Designing an antibody Fv against a Rickettsia WGR domain-containing protein

How does a binder cover greasy side chains while also accommodating the polar groups that lie among them? That is the problem posed by this site on a WGR domain-containing protein from Rickettsia, where a loop bearing leucine and phenylalanine is flanked by strands of mixed polar and nonpolar character.

The target sequence is: MAYYWTKDHKYYRLTTQDNLFGTTDLICSWGTLYSNQGNYKVIHCNSQYEIDTHIKRITKIRKARGYILIHTNKA

The starting Fv is: VH: QVQLVQSGAEVKKPGASVKVSCKAFGYTFTSNNIHWVRQAPGQGLEWVGWINPNNGKTRYAQKFQGRVTMTRDTSISTAYMELSRLRSDDTAVYYCAREYYTPDDKLKSYWGQGTMVTVSS VL: DIQMTQSPSSVSASVGDRVTIACQASQSILDQLNWYQQRPGKAPQLLIYKASTLESGVPSRFSGSGSGTDFTLTINSLQPEDFATYYCQQVFTPPGTFGGGTKLEIK

Co-folded model of the target and the binder:
């Protein structure tokens, strides 16, 4: 699962990954398109409900900040 | 009180198999994965794999793929690790562990007391 | 598999000293690193998770830092109970590889 937003030269990427605990991590990363430096956050989710709740929250924030969803690859 | 209690020490010959048990107390057994980690005498820690006690799904480190089998019996809240075709470098203490994140994003970690498995001719 | 290189393999120090232990991952694991303390004959105990978050009940003299590939455990003002072996583990993706350990001995 992947989401990719941009605003001007900035990006925000959200992907999912299985972790060592048998649950799902949301990997959020962001930065500028011409830099190899960026920031990240890992969100540990114990259920699909938590995953969906965080995706809704992040989508709302990205939209409010003027980001445009470029690509999504929902499972 | 959360506790993991493991079966007693085992002495085996090369080529045999061993099955170590890990009984869970004080929590809902099926709620979190059980990890297996081993430690050869005087050596570091080595991750072997995990089992999801709810559905029996497993994941093994590549080194053990084909020789290790992890199972569970939910009726007695017990996880098992079986290692086959034993060789002398399988001599180690084998630990079970339960690690999970709480809803408020804190990691909890509980370990069994360890089971010594000795493989010698 | 992600390799974890831990250094030094052993260190001698006195009560009251400051000790640092390093752990390096072969590729980025973000902040998904645990530190464990193991006393002789005992199971490992979690000290730090997410590279820098102390487990409940862990004294504040312990701290962790780093992200990506380079991580450090620091013990300020060593106490007698701190002489043990310390392990890092990446918990980013299976297999959950451990560092080789650092034995902290009394000088």
């Amino acid at each position: 699962m992947a989401y990719y937003w941009t605003k001007d030269h900035k990006y925000y990427r959200l992907t999912t990954q299985d972790n060592l605990f048998g649950t799902t991590d949301l990997i959020c990363s962001w930065g500028t398109l011409y830099s190899n430096q960026g920031n990240y956050k890992v969100i540990h989710c114990n259920s699909q409900y938590e995953i969906d709740t965080h995706i809704k929250r992040i989508t709302k924030i990205r939209k409010a900040r003027g980001y445009i969803l470029i690509h999504t690859n929902k499972a | 009180q959360v506790q993991l209690v493991q079966s007693g020490a085992e002495v085996k010959k090369p080529g045999a198999s061993v099955k170590v048990s890990c009984k869970a107390f004080g929590y809902t057994f099926t709620s979190n994965n059980i990890h297996w980690v081993r430690q050869a005498p005087g050596q570091g820690l080595e991750w072997v794999g995990w089992i999801n006690p709810n559905n029996g799904k497993t994941r093994y480190a590549q080194k053990f793929q084909g020789r290790v089998t992890m199972t569970r019996d939910t009726s007695i809240s017990t996880a098992y690790m079986e290692l086959s075709r034993l060789r002398s470098d399988d001599t180690a203490v084998y630990y079970c562990a339960r690690e999970y994140y709480t809803p408020d994003d804190k990691l909890k970690s509980y370990w069994g007391q360890g089971t010594m498995v000795t493989v010698s001719s | 598999d992600i390799q974890m290189t831990q250094s030094p393999s052993s260190v001698s120090a006195s009560v009251g000293d400051r000790v640092t232990i390093a752990c390096q991952a072969s590729q980025s694991i973000l902040d998904q690193l645990n530190w464990y303390q193991q006393r002789p004959g005992k199971a490992p105990q979690l000290l730090i998770y997410k590279a820098s978050t102390l487990e409940s009940g862990v004294p504040s003299r312990f701290s962790g830092s780093g992200s990506g590939t380079d991580f450090t455990l620091t013990i300020n003002s060593l106490q007698p109970e701190d002489f043990a072996t310390y392990y890092c583990q990446q918990v980013f993706t299976p297999p959950g590889t451990f560092g080789g350990g650092t034995k902290l001995e009394i000088k």

All structures and binding effects described here are computed, and none has been measured. Binder residues carry H: for the heavy chain or L: for the light chain, target residues have no prefix, and numbering runs sequentially along each chain. Each mutant is made from, and compared with, the working design, meaning the best one so far.

What happens with glutamine in place of L:Pro94, in CDR-L3?

Prediction: The mutant ranks about the same, and proline stays. Proline rests against the target's Asn19 and Leu20. Glutamine keeps the Leu20 contact and hydrogen-bonds to the Asn19 backbone, while H:Asn33 gains a bond to the Leu20 backbone. The new bonds may only repay the cost of taking polar groups out of water and giving up proline's rigidity.

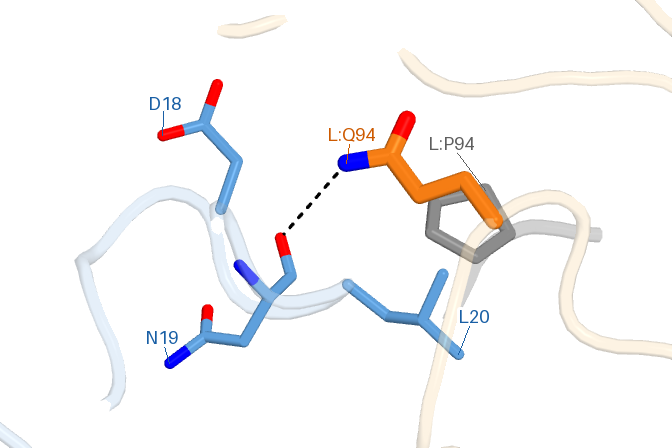
Glutamine (orange, the new side chain) in place of L:Pro94 (gray, the old), with target residues Asp18, Asn19 and Leu20 in blue. Here and below, any dashes link polar atoms that lie close in one sampled model; a bond that most other predictions lack is treated as absent in the text.

How does leucine in place of H:Glu99, in CDR-H3, fare?

Prediction: The modelled interaction gets stronger, and this mutant becomes the working design. Both side chains lie against the target's Phe21, but leucine offers the ring a hydrocarbon surface where glutamate brings a charge that is costly to bury. That better match probably outweighs the loss of the H:Asn33 packing against Phe21 and of the hydrogen bond from H:His35 to the Leu20 backbone.

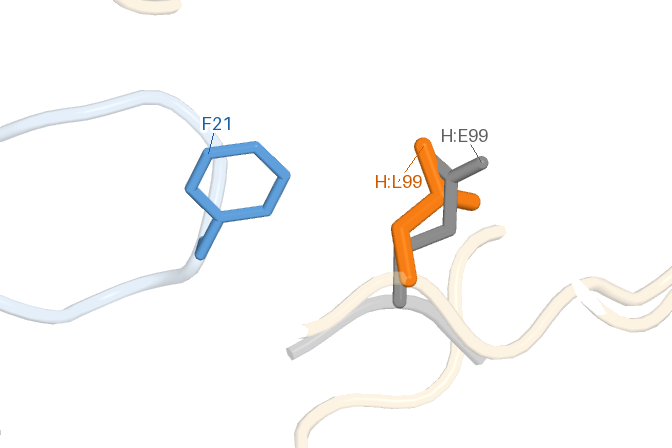
Leucine in place of H:Glu99, with target Phe21.

What does serine in place of L:Gly96, in CDR-L3, do?

Prediction: It ranks worse, so glycine remains. Glycine only grazes Leu20, whereas serine presses against it. The contacts lost with the previous mutation return, but H:Asn33 gives up a hydrogen bond to the Phe21 backbone and L:Val91 loses contact with Phe21. Even a small side chain here may shift how the target loop sits.

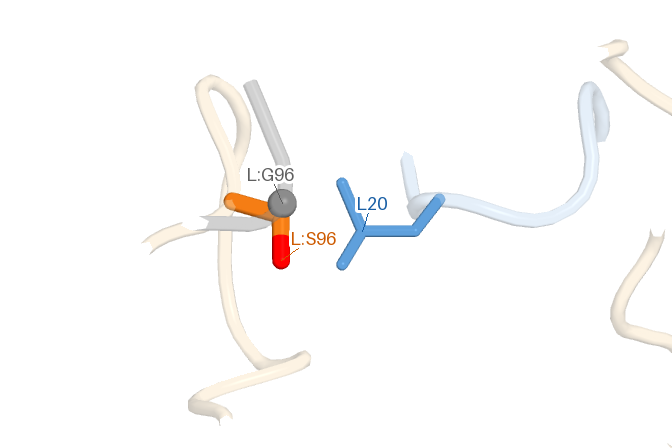
Serine in place of L:Gly96, with target Leu20.

What follows from serine in place of L:Phe92, also in CDR-L3?

Prediction: The ranking is essentially unchanged, and the mutation is not kept. Phenylalanine lies against the target's Gln17 and hydrogen-bonds to it through the binder backbone. Serine replaces these contacts with a side-chain hydrogen bond, and neighbouring L:Thr93 takes up packing against Gln17, in what appears to be an even trade.

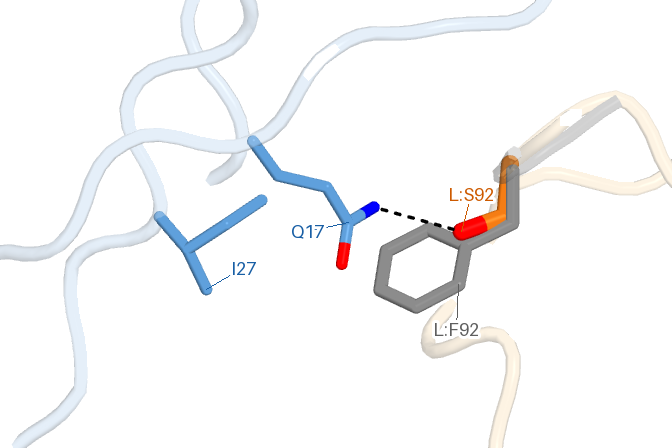
Serine in place of L:Phe92, with target Gln17 and Ile27.

And asparagine in place of L:Phe92?

Prediction: The modelled interface deteriorates, and phenylalanine stays. Asparagine retains the backbone hydrogen bond to Gln17 and adds another through its side chain, but loses the packing. An amide may cost more to strip of water than this bond returns, although the contacts do not clearly explain why serine does better.

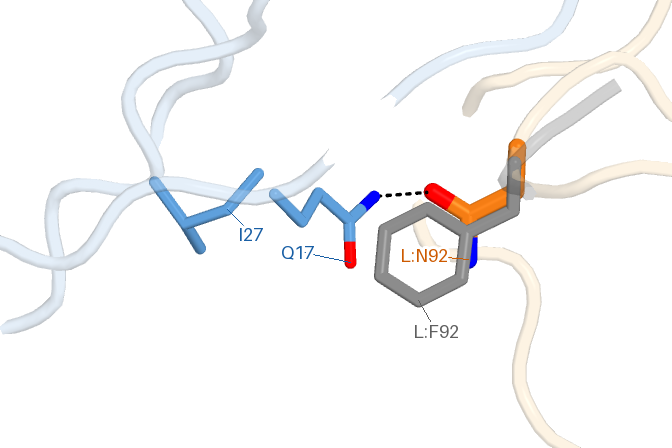
Asparagine in place of L:Phe92, with target Gln17 and Ile27.

How does leucine in place of L:Phe92 compare?

Prediction: This mutant ranks level with the working design and is set aside. Leucine loses both the bond and the packing with Gln17, and only skims that residue, Asp18, Asn19, Leu20, Asp25 and Ile27. Phenylalanine's contacts with Gln17 therefore seem to contribute little.

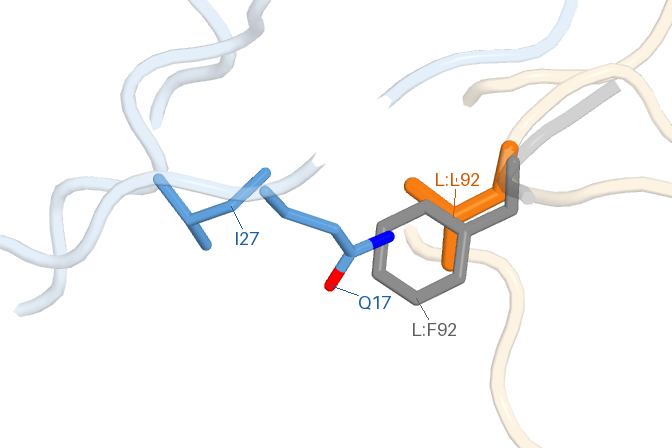
Leucine in place of L:Phe92, with target Gln17 and Ile27.

What is the effect of aspartate in place of H:Leu99, in CDR-H3?

Prediction: The mutant ranks lower, and leucine is retained. Aspartate still meets Phe21, and it restores the H:Asn33 packing and H:His35 hydrogen bond seen with glutamate. Both acids thus have these extra contacts and both trail leucine, which suggests that a carboxylate beside the Phe21 ring is the liability.

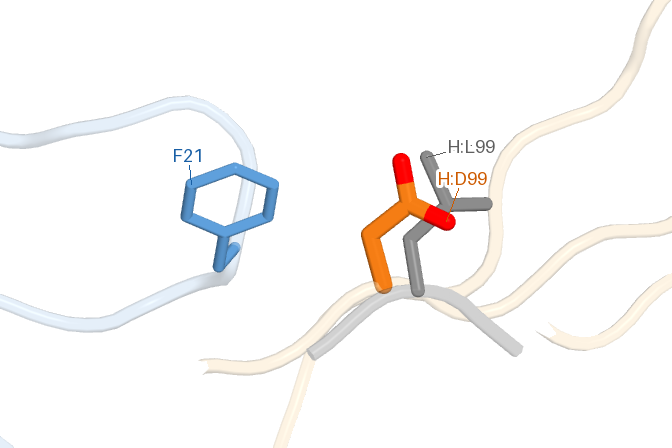
Aspartate in place of H:Leu99, with target Phe21.

What comes of threonine in place of L:Val91, in CDR-L3?

Prediction: The modelled interface improves, and the mutation is carried forward. Threonine has nearly valine's shape, with a hydroxyl replacing a methyl, and preserves the contacts with Leu20 and Phe21. Its backbone now hydrogen-bonds to the Leu20 backbone, and L:Phe92 comes to rest on the target's Ile27. Since the new bond does not use the hydroxyl, the benefit may come from a small adjustment of the binder loop.

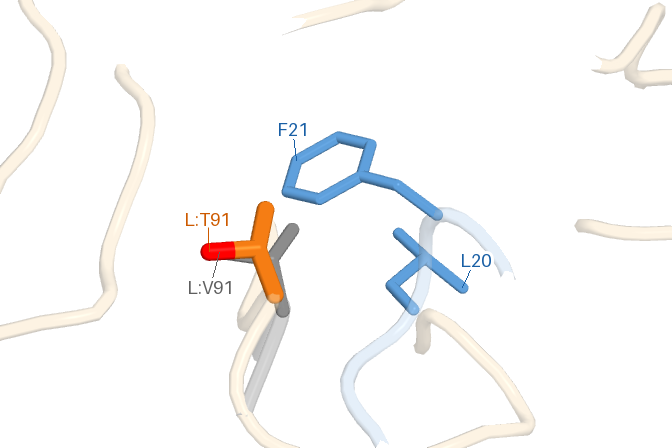
Threonine in place of L:Val91, with target Leu20 and Phe21.

Where does asparagine in place of L:Asp31, in CDR-L1, rank?

Prediction: It ranks higher and becomes the working design. Either residue lies against the target's Tyr40 and makes a backbone hydrogen bond to it. The differences appear elsewhere: framework residue L:Ser67 goes from simply touching Tyr40 to hydrogen-bonding with it, and L:Phe92 loses its backbone bond to Gln17. Removing a charge while keeping the shape plausibly suits the surroundings of the tyrosine.

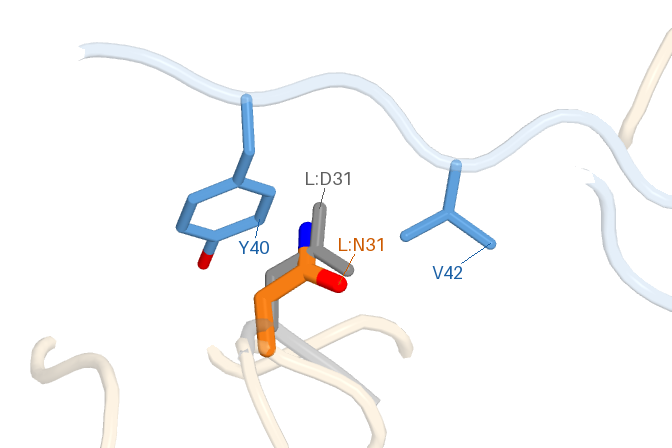
Asparagine in place of L:Asp31, with target Tyr40 and Val42.

What happens with isoleucine in place of H:Leu107, in CDR-H3?

Prediction: The modelled interaction holds steady, so leucine stays. Both isomers contact Phe21. Around them, H:His35 gains a hydrogen bond to the Leu20 backbone, and H:Leu99 and L:Gln89 settle against Leu20. In exchange, H:Asn33 and H:Trp50 lose their bonds to the target backbone and H:His35 leaves Phe21. These shifts apparently cancel.

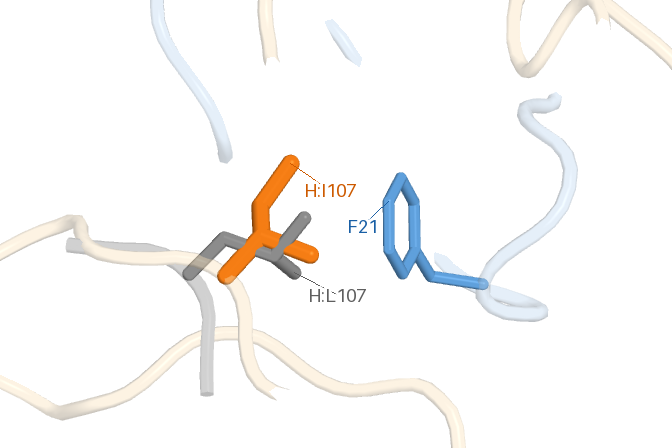
Isoleucine in place of H:Leu107, with target Phe21.

How does tryptophan in place of L:Gly96, in CDR-L3, fare?

Prediction: It ranks far worse and is discarded. The modelling finds no reliable arrangement for this complex, so there are no new contacts to interpret. Glycine sits just at the edge of Leu20, and since serine also ranks lower, the likely explanation is a lack of room for a side chain.

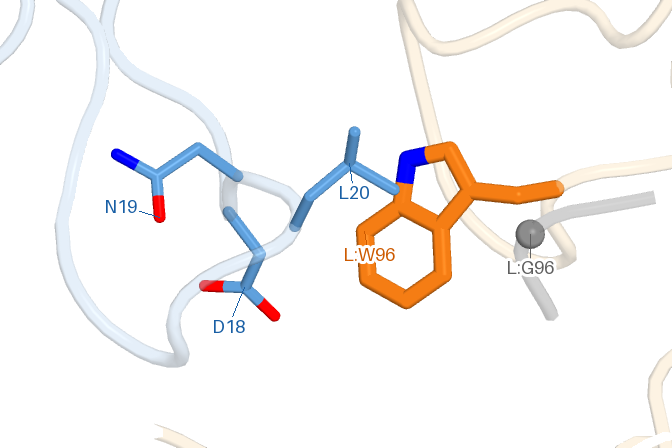
Tryptophan in place of L:Gly96, with target Asp18, Asn19 and Leu20.

What does phenylalanine in place of L:Leu30, in CDR-L1, do?

Prediction: There is no appreciable change in rank, and leucine remains. Each side chain covers Ile27 and Tyr40 on the target's strands. This patch seems to accept either an aliphatic or an aromatic partner, with no evident reward for the larger ring.

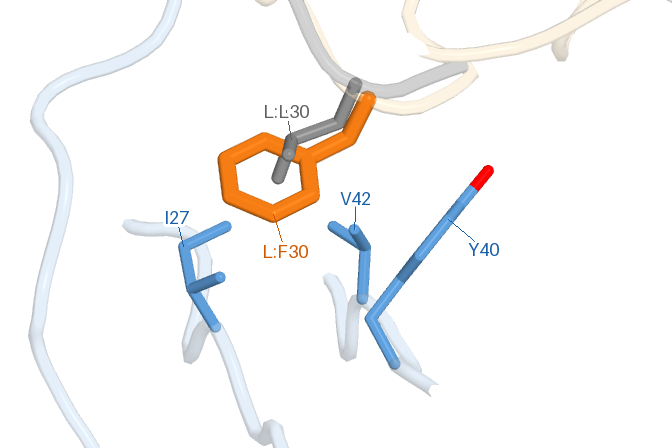
Phenylalanine in place of L:Leu30, with target Ile27, Tyr40 and Val42.

What about serine in place of L:Thr93, in CDR-L3?

Prediction: The mutant ranks much as the working design does and is not adopted. Threonine and serine alike make only glancing contact with Gln17, Asp18, Asn19 and Leu20. The methyl group that distinguishes them probably does little at the interface.

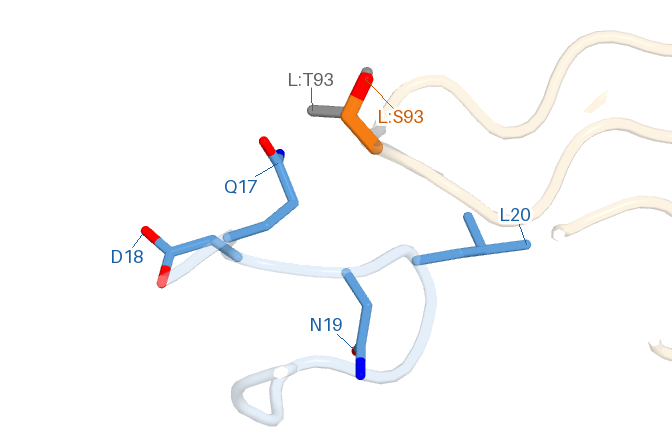
Serine in place of L:Thr93, with target Gln17, Asp18, Asn19 and Leu20.

What follows from tryptophan in place of H:Leu107, in CDR-H3?

Prediction: The modelled interaction gets much weaker, and leucine is kept. Tryptophan still reaches Phe21, but the light chain suffers: L:Thr91 loses its backbone bond with Leu20 and its contact with Phe21, and L:Phe92 parts from Ile27. As isoleucine is tolerated, the bulk of the indole is the likely cause, perhaps levering the target away from CDR-L3.

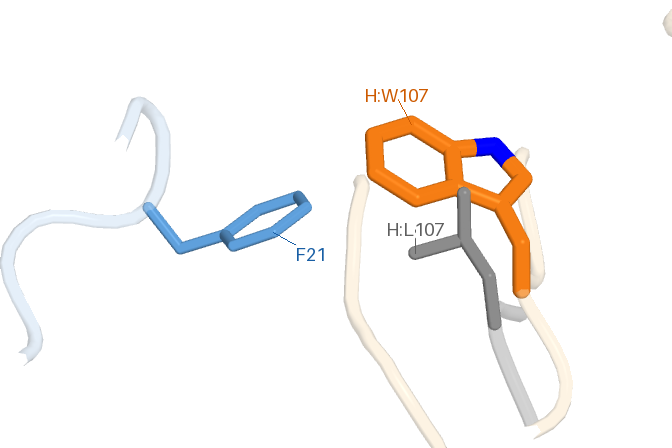
Tryptophan in place of H:Leu107, with target Phe21.

What is the effect of leucine in place of H:Trp50, in CDR-H2?

Prediction: The modelled interface deteriorates sharply, so tryptophan stays. Tryptophan lies over the target's Gly22 and hydrogen-bonds to the Leu20 backbone, whereas leucine has no side-chain donor and scarcely reaches Leu20. The backbone bond between L:Thr91 and Leu20 and the contact of L:Phe92 with Ile27 also go, although H:Asn33 regains packing on Phe21 and L:Phe92 its bond to Gln17. Glycine leaves the target backbone exposed, and a broad, flat ring carrying a donor seems well suited to cover it.

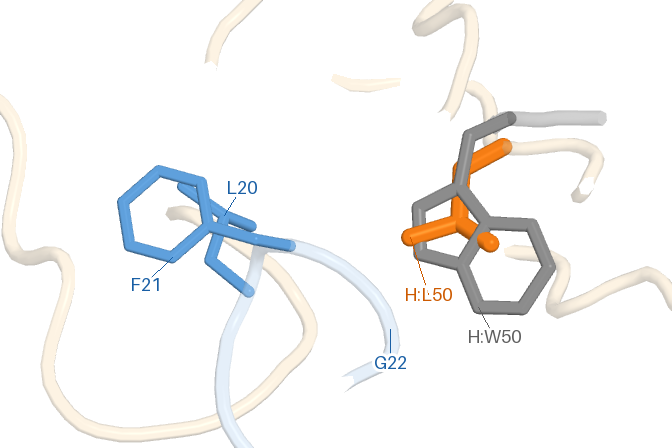
Leucine in place of H:Trp50, with target Leu20, Phe21 and Gly22.

Where does histidine in place of L:Thr93, in CDR-L3, rank?

Prediction: It ranks lower, and threonine is retained. Where threonine hardly engages the target, histidine hydrogen-bonds to the Asp18 backbone, and L:Phe92 recovers its backbone bond to Gln17. These gains do not explain the result. With serine tolerated, one possibility is that the larger ring carries a cost in strain or lost hydration.

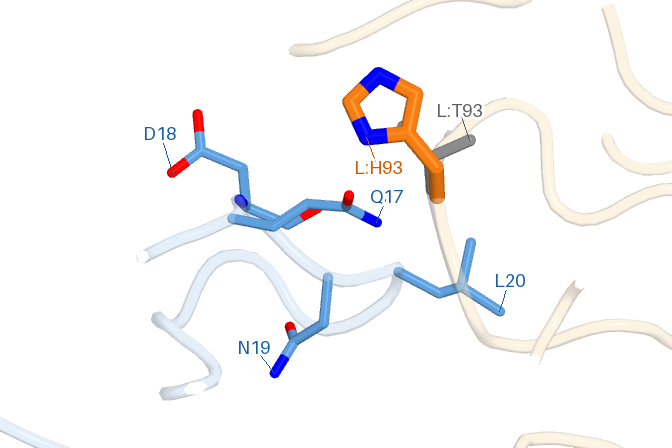
Histidine in place of L:Thr93, with target Gln17, Asp18, Asn19 and Leu20.

The best design overall has leucine in place of H:Glu99, threonine in place of L:Val91 and asparagine in place of L:Asp31. It ranks far better than the starting Fv, and its interface is predicted with confidence.

Its sequence is: VH: QVQLVQSGAEVKKPGASVKVSCKAFGYTFTSNNIHWVRQAPGQGLEWVGWINPNNGKTRYAQKFQGRVTMTRDTSISTAYMELSRLRSDDTAVYYCARLYYTPDDKLKSYWGQGTMVTVSS VL: DIQMTQSPSSVSASVGDRVTIACQASQSILNQLNWYQQRPGKAPQLLIYKASTLESGVPSRFSGSGSGTDFTLTINSLQPEDFATYYCQQTFTPPGTFGGGTKLEIK

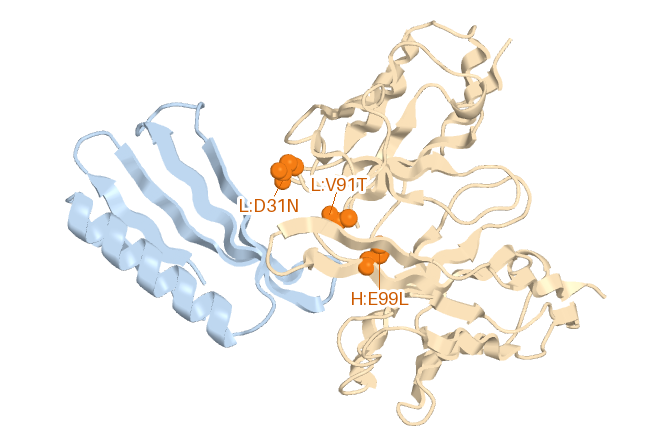
The whole final complex, with the target in pale blue, the binder in pale orange and the side chains that differ from the start as orange spheres.

What, then, does this target want from a binder? The predictions favor a close-fitting, largely nonpolar pocket around Leu20 and Phe21. Against Phe21 they favor leucine at H:99 and a medium-sized aliphatic side chain, leucine or isoleucine, at H:107. H:His35, H:Trp47, H:Tyr101 and L:Pro94 complete the modelled pocket, with H:Tyr101 also bonding to His44, though of these only the proline is varied. The backbone of the target loop finds hydrogen-bond partners in H:Asn33, H:Trp50 and the main chain of L:Thr91, and the comparisons support tryptophan and threonine at the latter two positions. Over Ile27 and Tyr40, leucine or phenylalanine serves at L:30, and neutral asparagine is preferred to aspartate at L:31.

The predictions disfavor an acid at H:99, tryptophan's bulk at H:107, shrinking H:Trp50 to leucine and adding a side chain at L:Gly96. Positions L:92 to L:94 are more forgiving, but asparagine at L:92 and histidine at L:93 both rank lower despite new hydrogen bonds, so an added bond is not by itself a reason to expect stronger binding.